# Minibinder mutations against a DUF7673 domain-containing protein

The target is a DUF7673 domain-containing protein from Pseudomonadota.

Target sequence: MNVVQIPRRAGTSGINDGQRAALERLITIAKGGSGQCERVADFLLAWWNGADCGRFDLTSLWGLEPHIAGDIVTVFGLISQLCSYPDRLGYEADFKDIIRVWRPHLAG

Starting minibinder: MSRREREILRDVRAFKRRIRRAIRGLPEGSPVRYFYEAQARTPDRDLVRLGARLPILVEFFRAV

Every structure and binding outcome here is computed, and none has been measured.

## Binder helix 2 and its neighbours

Problem 1. How would you rate F35L with A38G: helps, hurts or neutral?

Solution. It helps greatly in the prediction and becomes the working design. Binder Leu35 fills the same hydrophobic pocket as Phe35, lined by target Phe43, Ala46, Trp47, Phe76 and Ile79, while position 38 still only grazes target Phe56. Binder Tyr36 gains a hydrogen bond to target Ser80, and binder Gln39 one to the Phe56 backbone. Smaller side chains may let the helix settle better, though this trial cannot divide the credit.

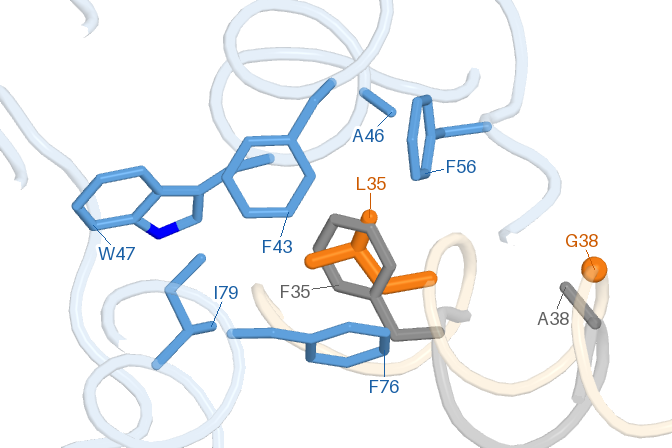
F35L and A38G near target Trp47, Phe56, Phe76 and Ile79, with old side chains gray, new ones orange and target residues blue. In every panel, a dashed line is a polar contact in that particular model; some don't hold up in repeat predictions, and the text doesn't count them.

Problem 2. Does Y34R with R53H damage binding?

Solution. It does; predicted binding suffers badly. Binder Tyr34 lay against target Gly50, Ala51 and Arg55, and binder Arg53 against target Trp62, but the variant finds no reliable pose. Arg34 might repel target Arg55, or histidine might be too short to cover Trp62.

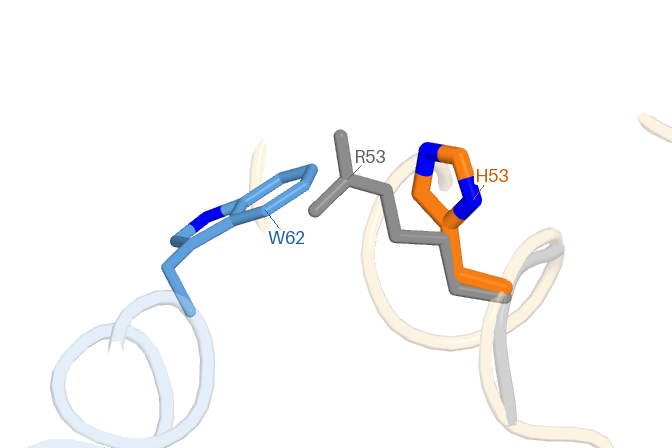
R53H beside target Trp62, overlaid on the earlier design's pose.

Problem 3. Does P31L favour binding or disfavour it?

Solution. The prediction strongly disfavours it. Binder Pro31 nestles against target Cys83, Ser84 and Tyr85, whereas the leucine variant cannot be placed with confidence. Proline's compact ring probably both fits this spot and shapes the start of helix 2.

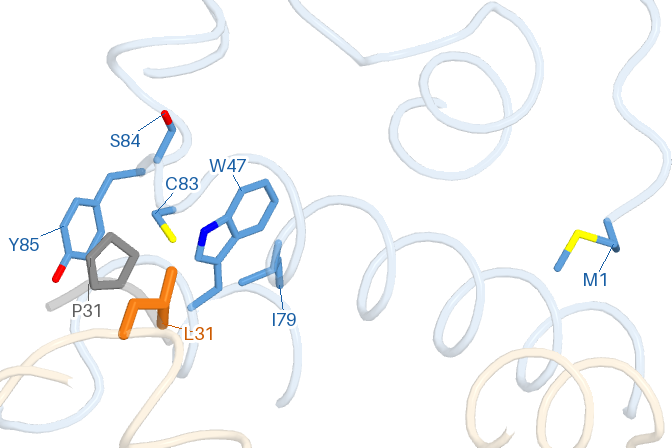
P31L among target Trp47, Cys83, Ser84 and Tyr85.

Problem 4. Is A22K with L35F a gain, a loss or neutral?

Solution. A large predicted loss, with no dependable pose. Binder Ala22, in helix 1, has no steady contact with the target, while Leu35 occupies the pocket. That casts suspicion on L35F, although lysine could disturb the binder's own fold.

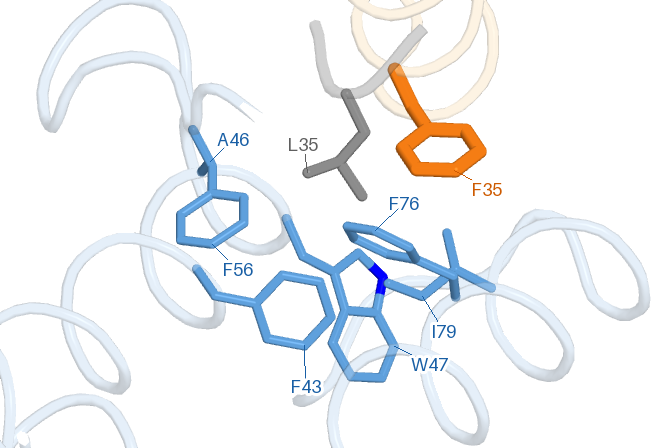
L35F near target Phe43, Trp47, Phe76 and Ile79.

Problem 5. Does L35F alone help, hurt or make no difference?

Solution. It hurts predicted binding severely. Phenylalanine touches the same pocket residues as leucine, but binder Tyr36 loses its contact with target Phe76 and its hydrogen bond to Ser80. The rigid ring seems to seat the helix less well, which suggests that leucine mattered in the first trial.

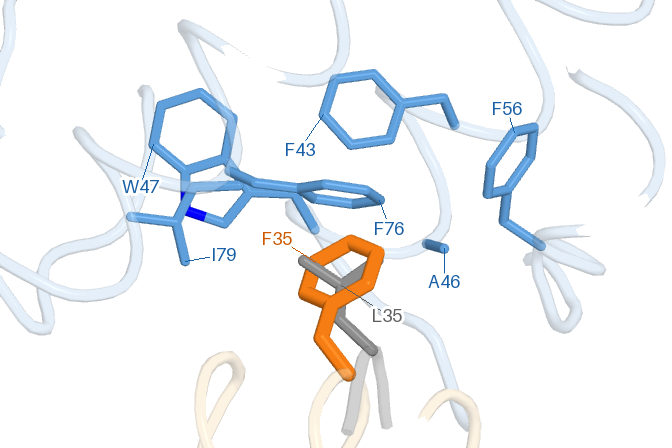
L35F in the pocket formed by target Phe43, Ala46, Trp47, Phe76 and Ile79.

Problem 6. Would Y36R damage binding?

Solution. It would; modelled binding falls sharply. Binder Tyr36 rests on target Phe76 and hydrogen-bonds to Ser80, and with arginine no convincing complex forms. A flexible, charged side chain is probably a poor substitute for a ring on this largely nonpolar surface.

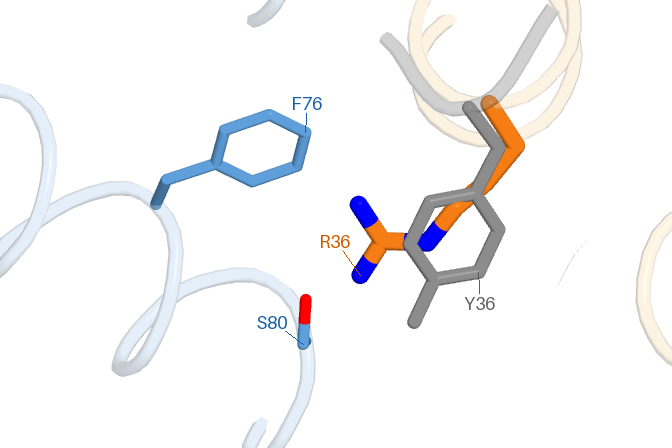
Y36R beside target Phe76 and Ser80, overlaid on the earlier design's pose.

Problem 7. Is binding favoured or disfavoured by L35M with Q39F?

Solution. Favoured, the prediction says, and this becomes the working design. Binder Met35 keeps target Phe76 and Ile79, leaves Phe43, Ala46 and Trp47, and reaches Ser80. Binder Phe39 gives up glutamine's hydrogen bonds to the target backbone at Phe56 and Leu58, but still covers Leu58 and Phe76. Binder Tyr36 loses its Ser80 bond too. Better hydrophobic packing may outweigh these losses, though neither mutation is tested alone.

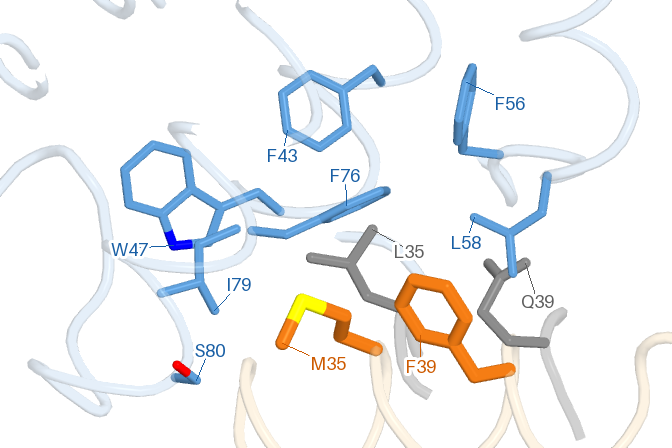
L35M and Q39F near target Leu58, Phe76, Ile79 and Ser80.

## The target surface from Leu58 to Gly77

Problem 8. Which label fits T42H with F60Y: gain, loss or neutral?

Solution. Neutral in the prediction, so the working design stays. Binder His42 leans on target Leu58, which threonine only brushed. Binder Tyr60 keeps phenylalanine's contacts with target Phe76 and Gly77, adds Val73 and hydrogen-bonds to Ser80, while binder Asp46 leaves target Thr59. Added contacts need not improve a design.

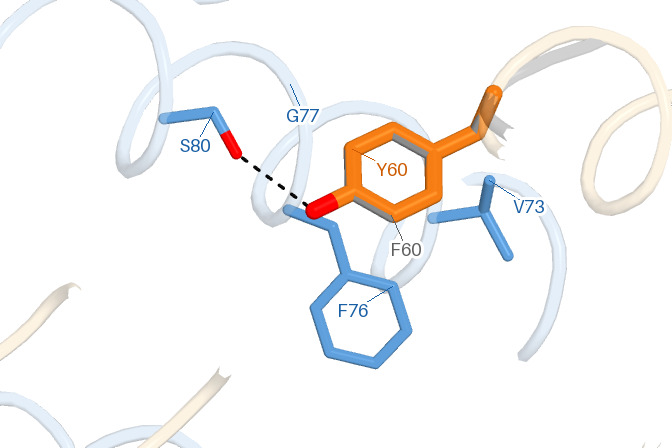
F60Y beside target Val73, Phe76, Gly77 and Ser80.

Problem 9. How does L57W rate: helpful, harmful or neutral?

Solution. Very harmful to predicted binding. Binder Leu57, in helix 4, sits against target Val73, but the tryptophan variant has no trustworthy pose. The bulky indole probably cannot fit there.

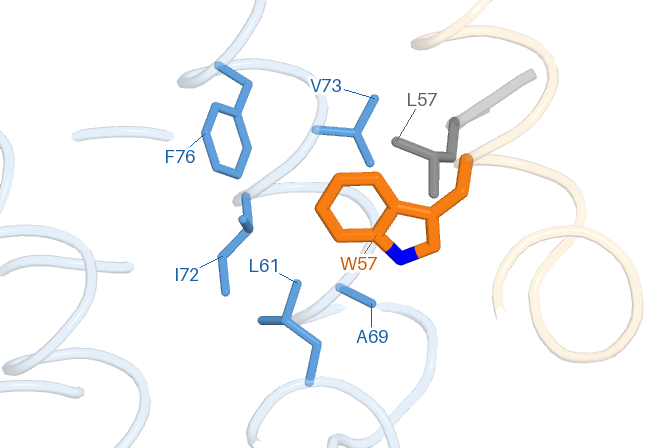
L57W among target Leu61, Ala69, Val73 and Phe76.

Problem 10. Does L50R with L54E damage binding?

Solution. It does; expected binding drops steeply and the pose becomes uncertain. Binder Leu50 covered target Leu61 and Trp62, and binder Leu54 covered Ala69. Both mutations put charge against nonpolar surface, where shedding water is costly, so either could be responsible.

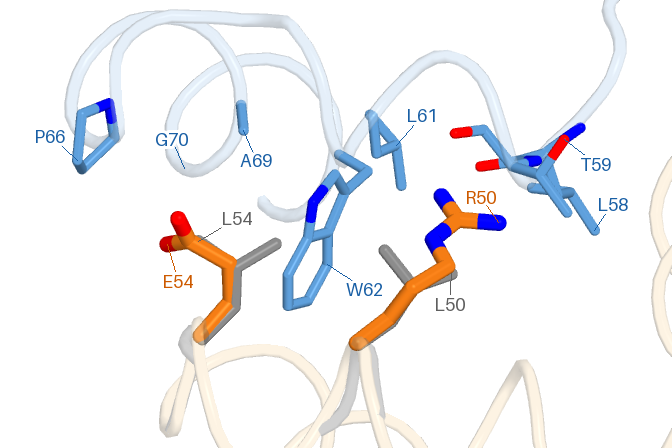
L50R and L54E near target Leu61, Trp62 and Ala69, overlaid on the earlier design's pose.

## The Arg55 and Val73 sites on the target

Problem 11. Does Y34E with L57G favour binding or disfavour it?

Solution. It heavily disfavours predicted binding, leaving no well-defined complex. Binder Tyr34 had contacted target Ala46, Gly50 and Arg55. Glycine at binder position 57 removes the side chain that met target Val73 and may loosen helix 4, but this trial alone cannot assign blame.

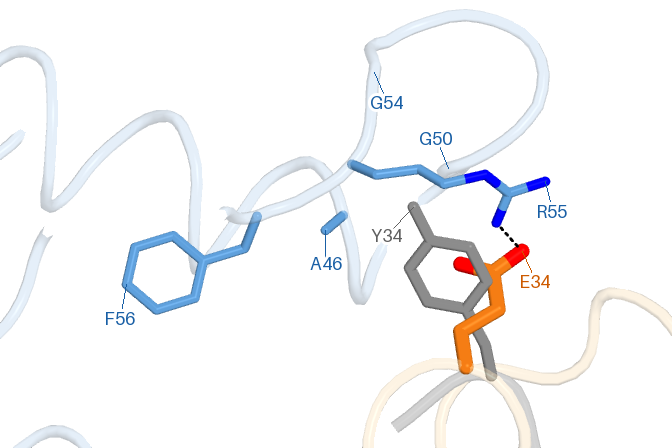
Y34E near target Ala46, Gly50 and Arg55.

Problem 12. Is Y34E alone a gain, a loss or neutral?

Solution. A predicted gain, and it becomes the working design. Binder Glu34 gives up tyrosine's packing and only skims target Ala46, while binder Leu54 picks up target Pro66. Negative charge may suit nearby target Arg55, but no salt bridge appears, so the contacts do not fully explain the gain. The result points to L57G as the problem in the previous trial.

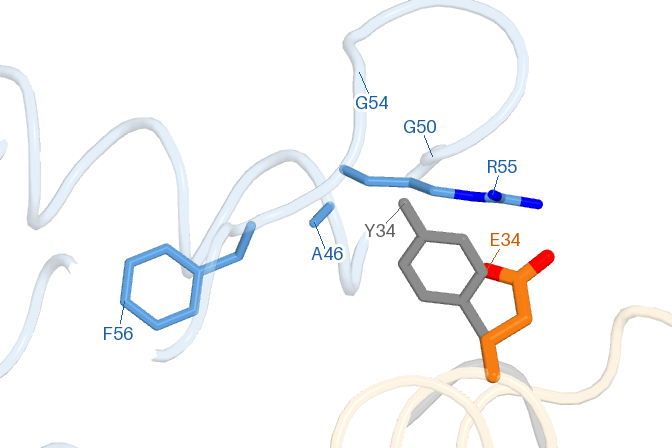
Y34E beside target Ala46, Gly50, Arg55 and Phe56.

## Across binder helices 2 to 4

Problem 13. Does P31I with L50E help, hurt or change nothing?

Solution. It hurts considerably in the prediction. Binder Ile31 keeps proline's contacts with target Trp47 and Tyr85 and adds Ile79, but the backbone of binder Gly29 loses its hydrogen bond to Tyr85. Binder Glu50 keeps target Trp62 and loses Leu61. A shifted helix start and poorer nonpolar cover could both contribute.

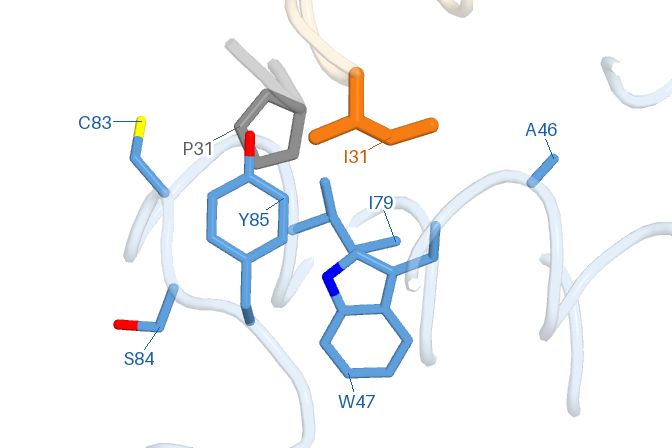
P31I near target Trp47, Ile79 and Tyr85.

Problem 14. Is binding damaged by D46E with L57F?

Solution. It is; computed binding suffers greatly. Binder Glu46 trades aspartate's contact with target Thr59 for a hydrogen bond to Trp62. Binder Phe57 extends beyond target Val73 to Leu61 and Phe76, and binder Glu34 forms a salt bridge with target Arg55. These contacts do not explain the loss, though crowding at position 57 would fit the tryptophan result.

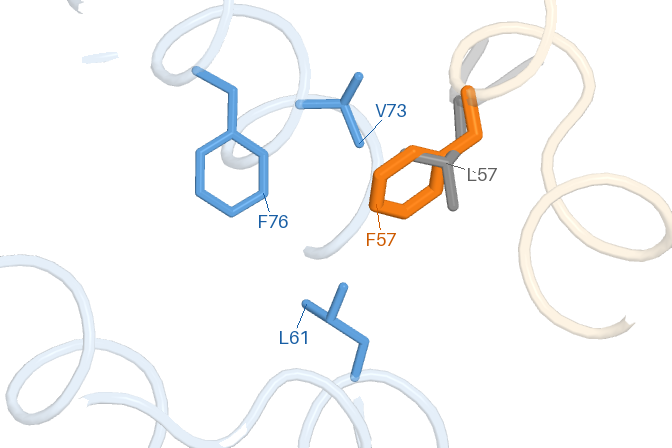
L57F against target Leu61, Val73 and Phe76.

Problem 15. Does D46E with I56A favour binding or disfavour it?

Solution. Neither, the prediction suggests, and the working design is unchanged. Binder Glu46 meets target Thr59 as aspartate did. Binder Ala56 largely gives up isoleucine's contact with target Val73, which therefore seems dispensable. With D46E tolerated here, L57F is the likelier cause of the previous loss.

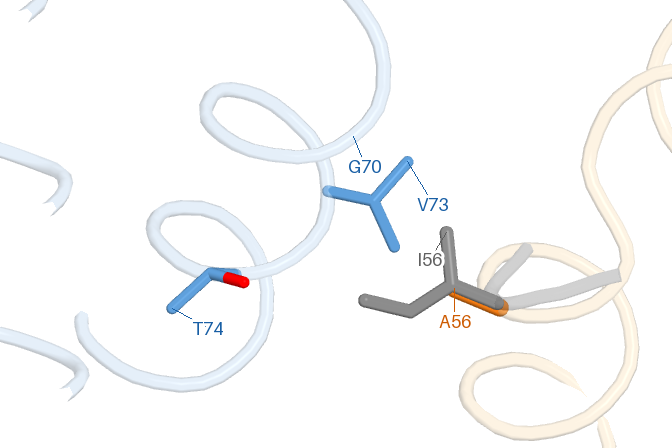
I56A near target Gly70, Val73 and Thr74.

Problem 16. How would you label M35K with L50Y: gain, loss or neutral?

Solution. A major predicted loss, without a credible pose. Lysine brings charge to where binder Met35 met target Phe76, Ile79 and Ser80. Tyrosine may be too bulky for the place binder Leu50 held against target Leu61 and Trp62. The two effects cannot be separated.

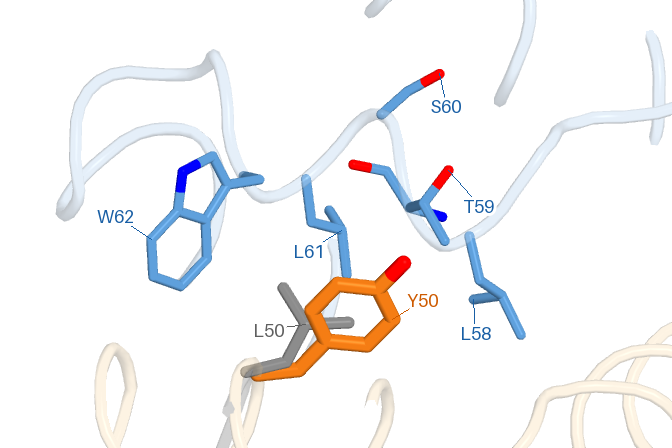
L50Y near target Leu58, Leu61 and Trp62, overlaid on the earlier design's pose.

Problem 17. How would you rate Y36A with L54T: helps, hurts or neutral?

Solution. It hurts modelled binding badly, and the binder's position becomes uncertain. Binder Tyr36 now only brushes target Ser80, but its ring may support the binder's fold. Threonine is shorter and more polar than binder Leu54, which covered target Pro66 and Ala69. Either change could account for the drop.

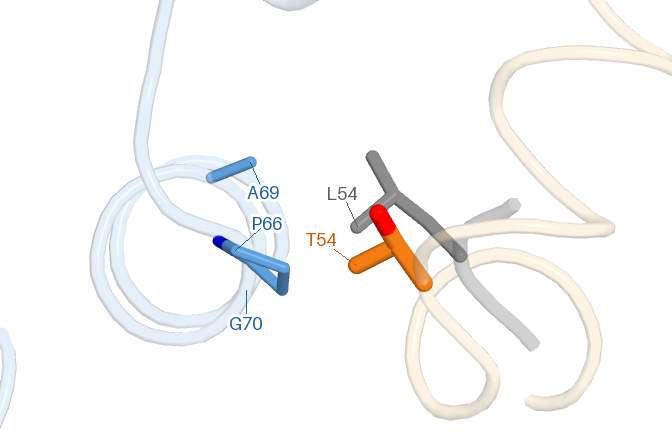
L54T beside target Pro66, Ala69 and Gly70.

Problem 18. Does P31E with F39K damage binding?

Solution. It does; predicted binding is far weaker, with no settled pose. Binder Pro31 lay against target Trp47 and Tyr85, and binder Phe39 against Leu58 and Phe76. Both patches are largely hydrophobic and probably accept charge poorly.

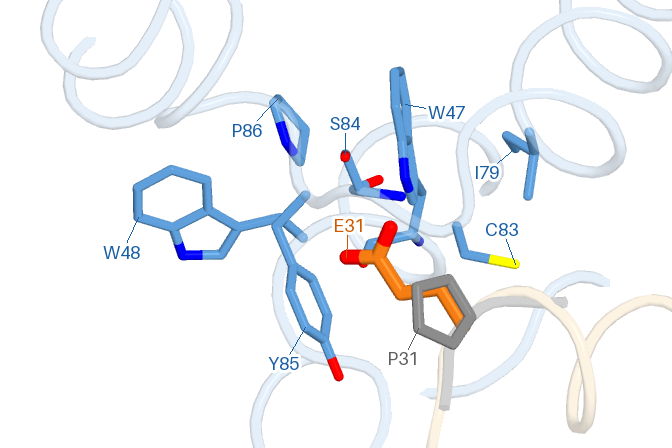
P31E near target Trp47, Ile79 and Tyr85, overlaid on the earlier design's pose.

## What the target wants from a binder

The best design comes from trial 12 and carries Y34E, F35M, A38G and Q39F. It is predicted to bind far better than the starting design, with a confidently modelled interface.

Final sequence: MSRREREILRDVRAFKRRIRRAIRGLPEGSPVREMYEGFARTPDRDLVRLGARLPILVEFFRAV

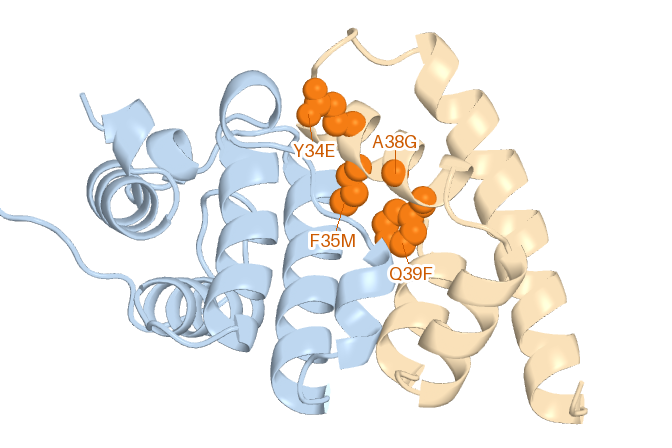
The final complex, with the target pale blue, the binder pale orange and side chains that differ from the start shown as orange spheres.

The predictions favour a closely fitted, mostly hydrophobic interface. On binder helix 2, they favour compact Pro31 against target Trp47 and Tyr85, Val32 against Ile79 and Cys83, and a non-aromatic hydrophobic side chain at 35, leucine or methionine, against Phe76 and Ile79. Binder Phe39, introduced together with Met35, covers target Leu58 and Phe76. Tyr36 is best kept, and glutamate is preferred to tyrosine at binder position 34, near target Arg55.

Further along, they favour keeping binder Leu50 on target Leu61 and Trp62, and Leu54 on Pro66 and Ala69, although these were only changed in paired mutations. Binder Arg53 lies on target Trp62 and hydrogen-bonds to the nearby backbone. Target Val73 appears to want the mid-sized leucine at binder position 57, with an aromatic ring at 60 alongside. Binder positions 42, 46 and 56 seem more forgiving.

The predictions argue against replacing binder Pro31, putting a ring at 35, going much larger or smaller at 57, or placing charge on the target's nonpolar patches. Throughout, a good fit appears to matter more than extra contacts.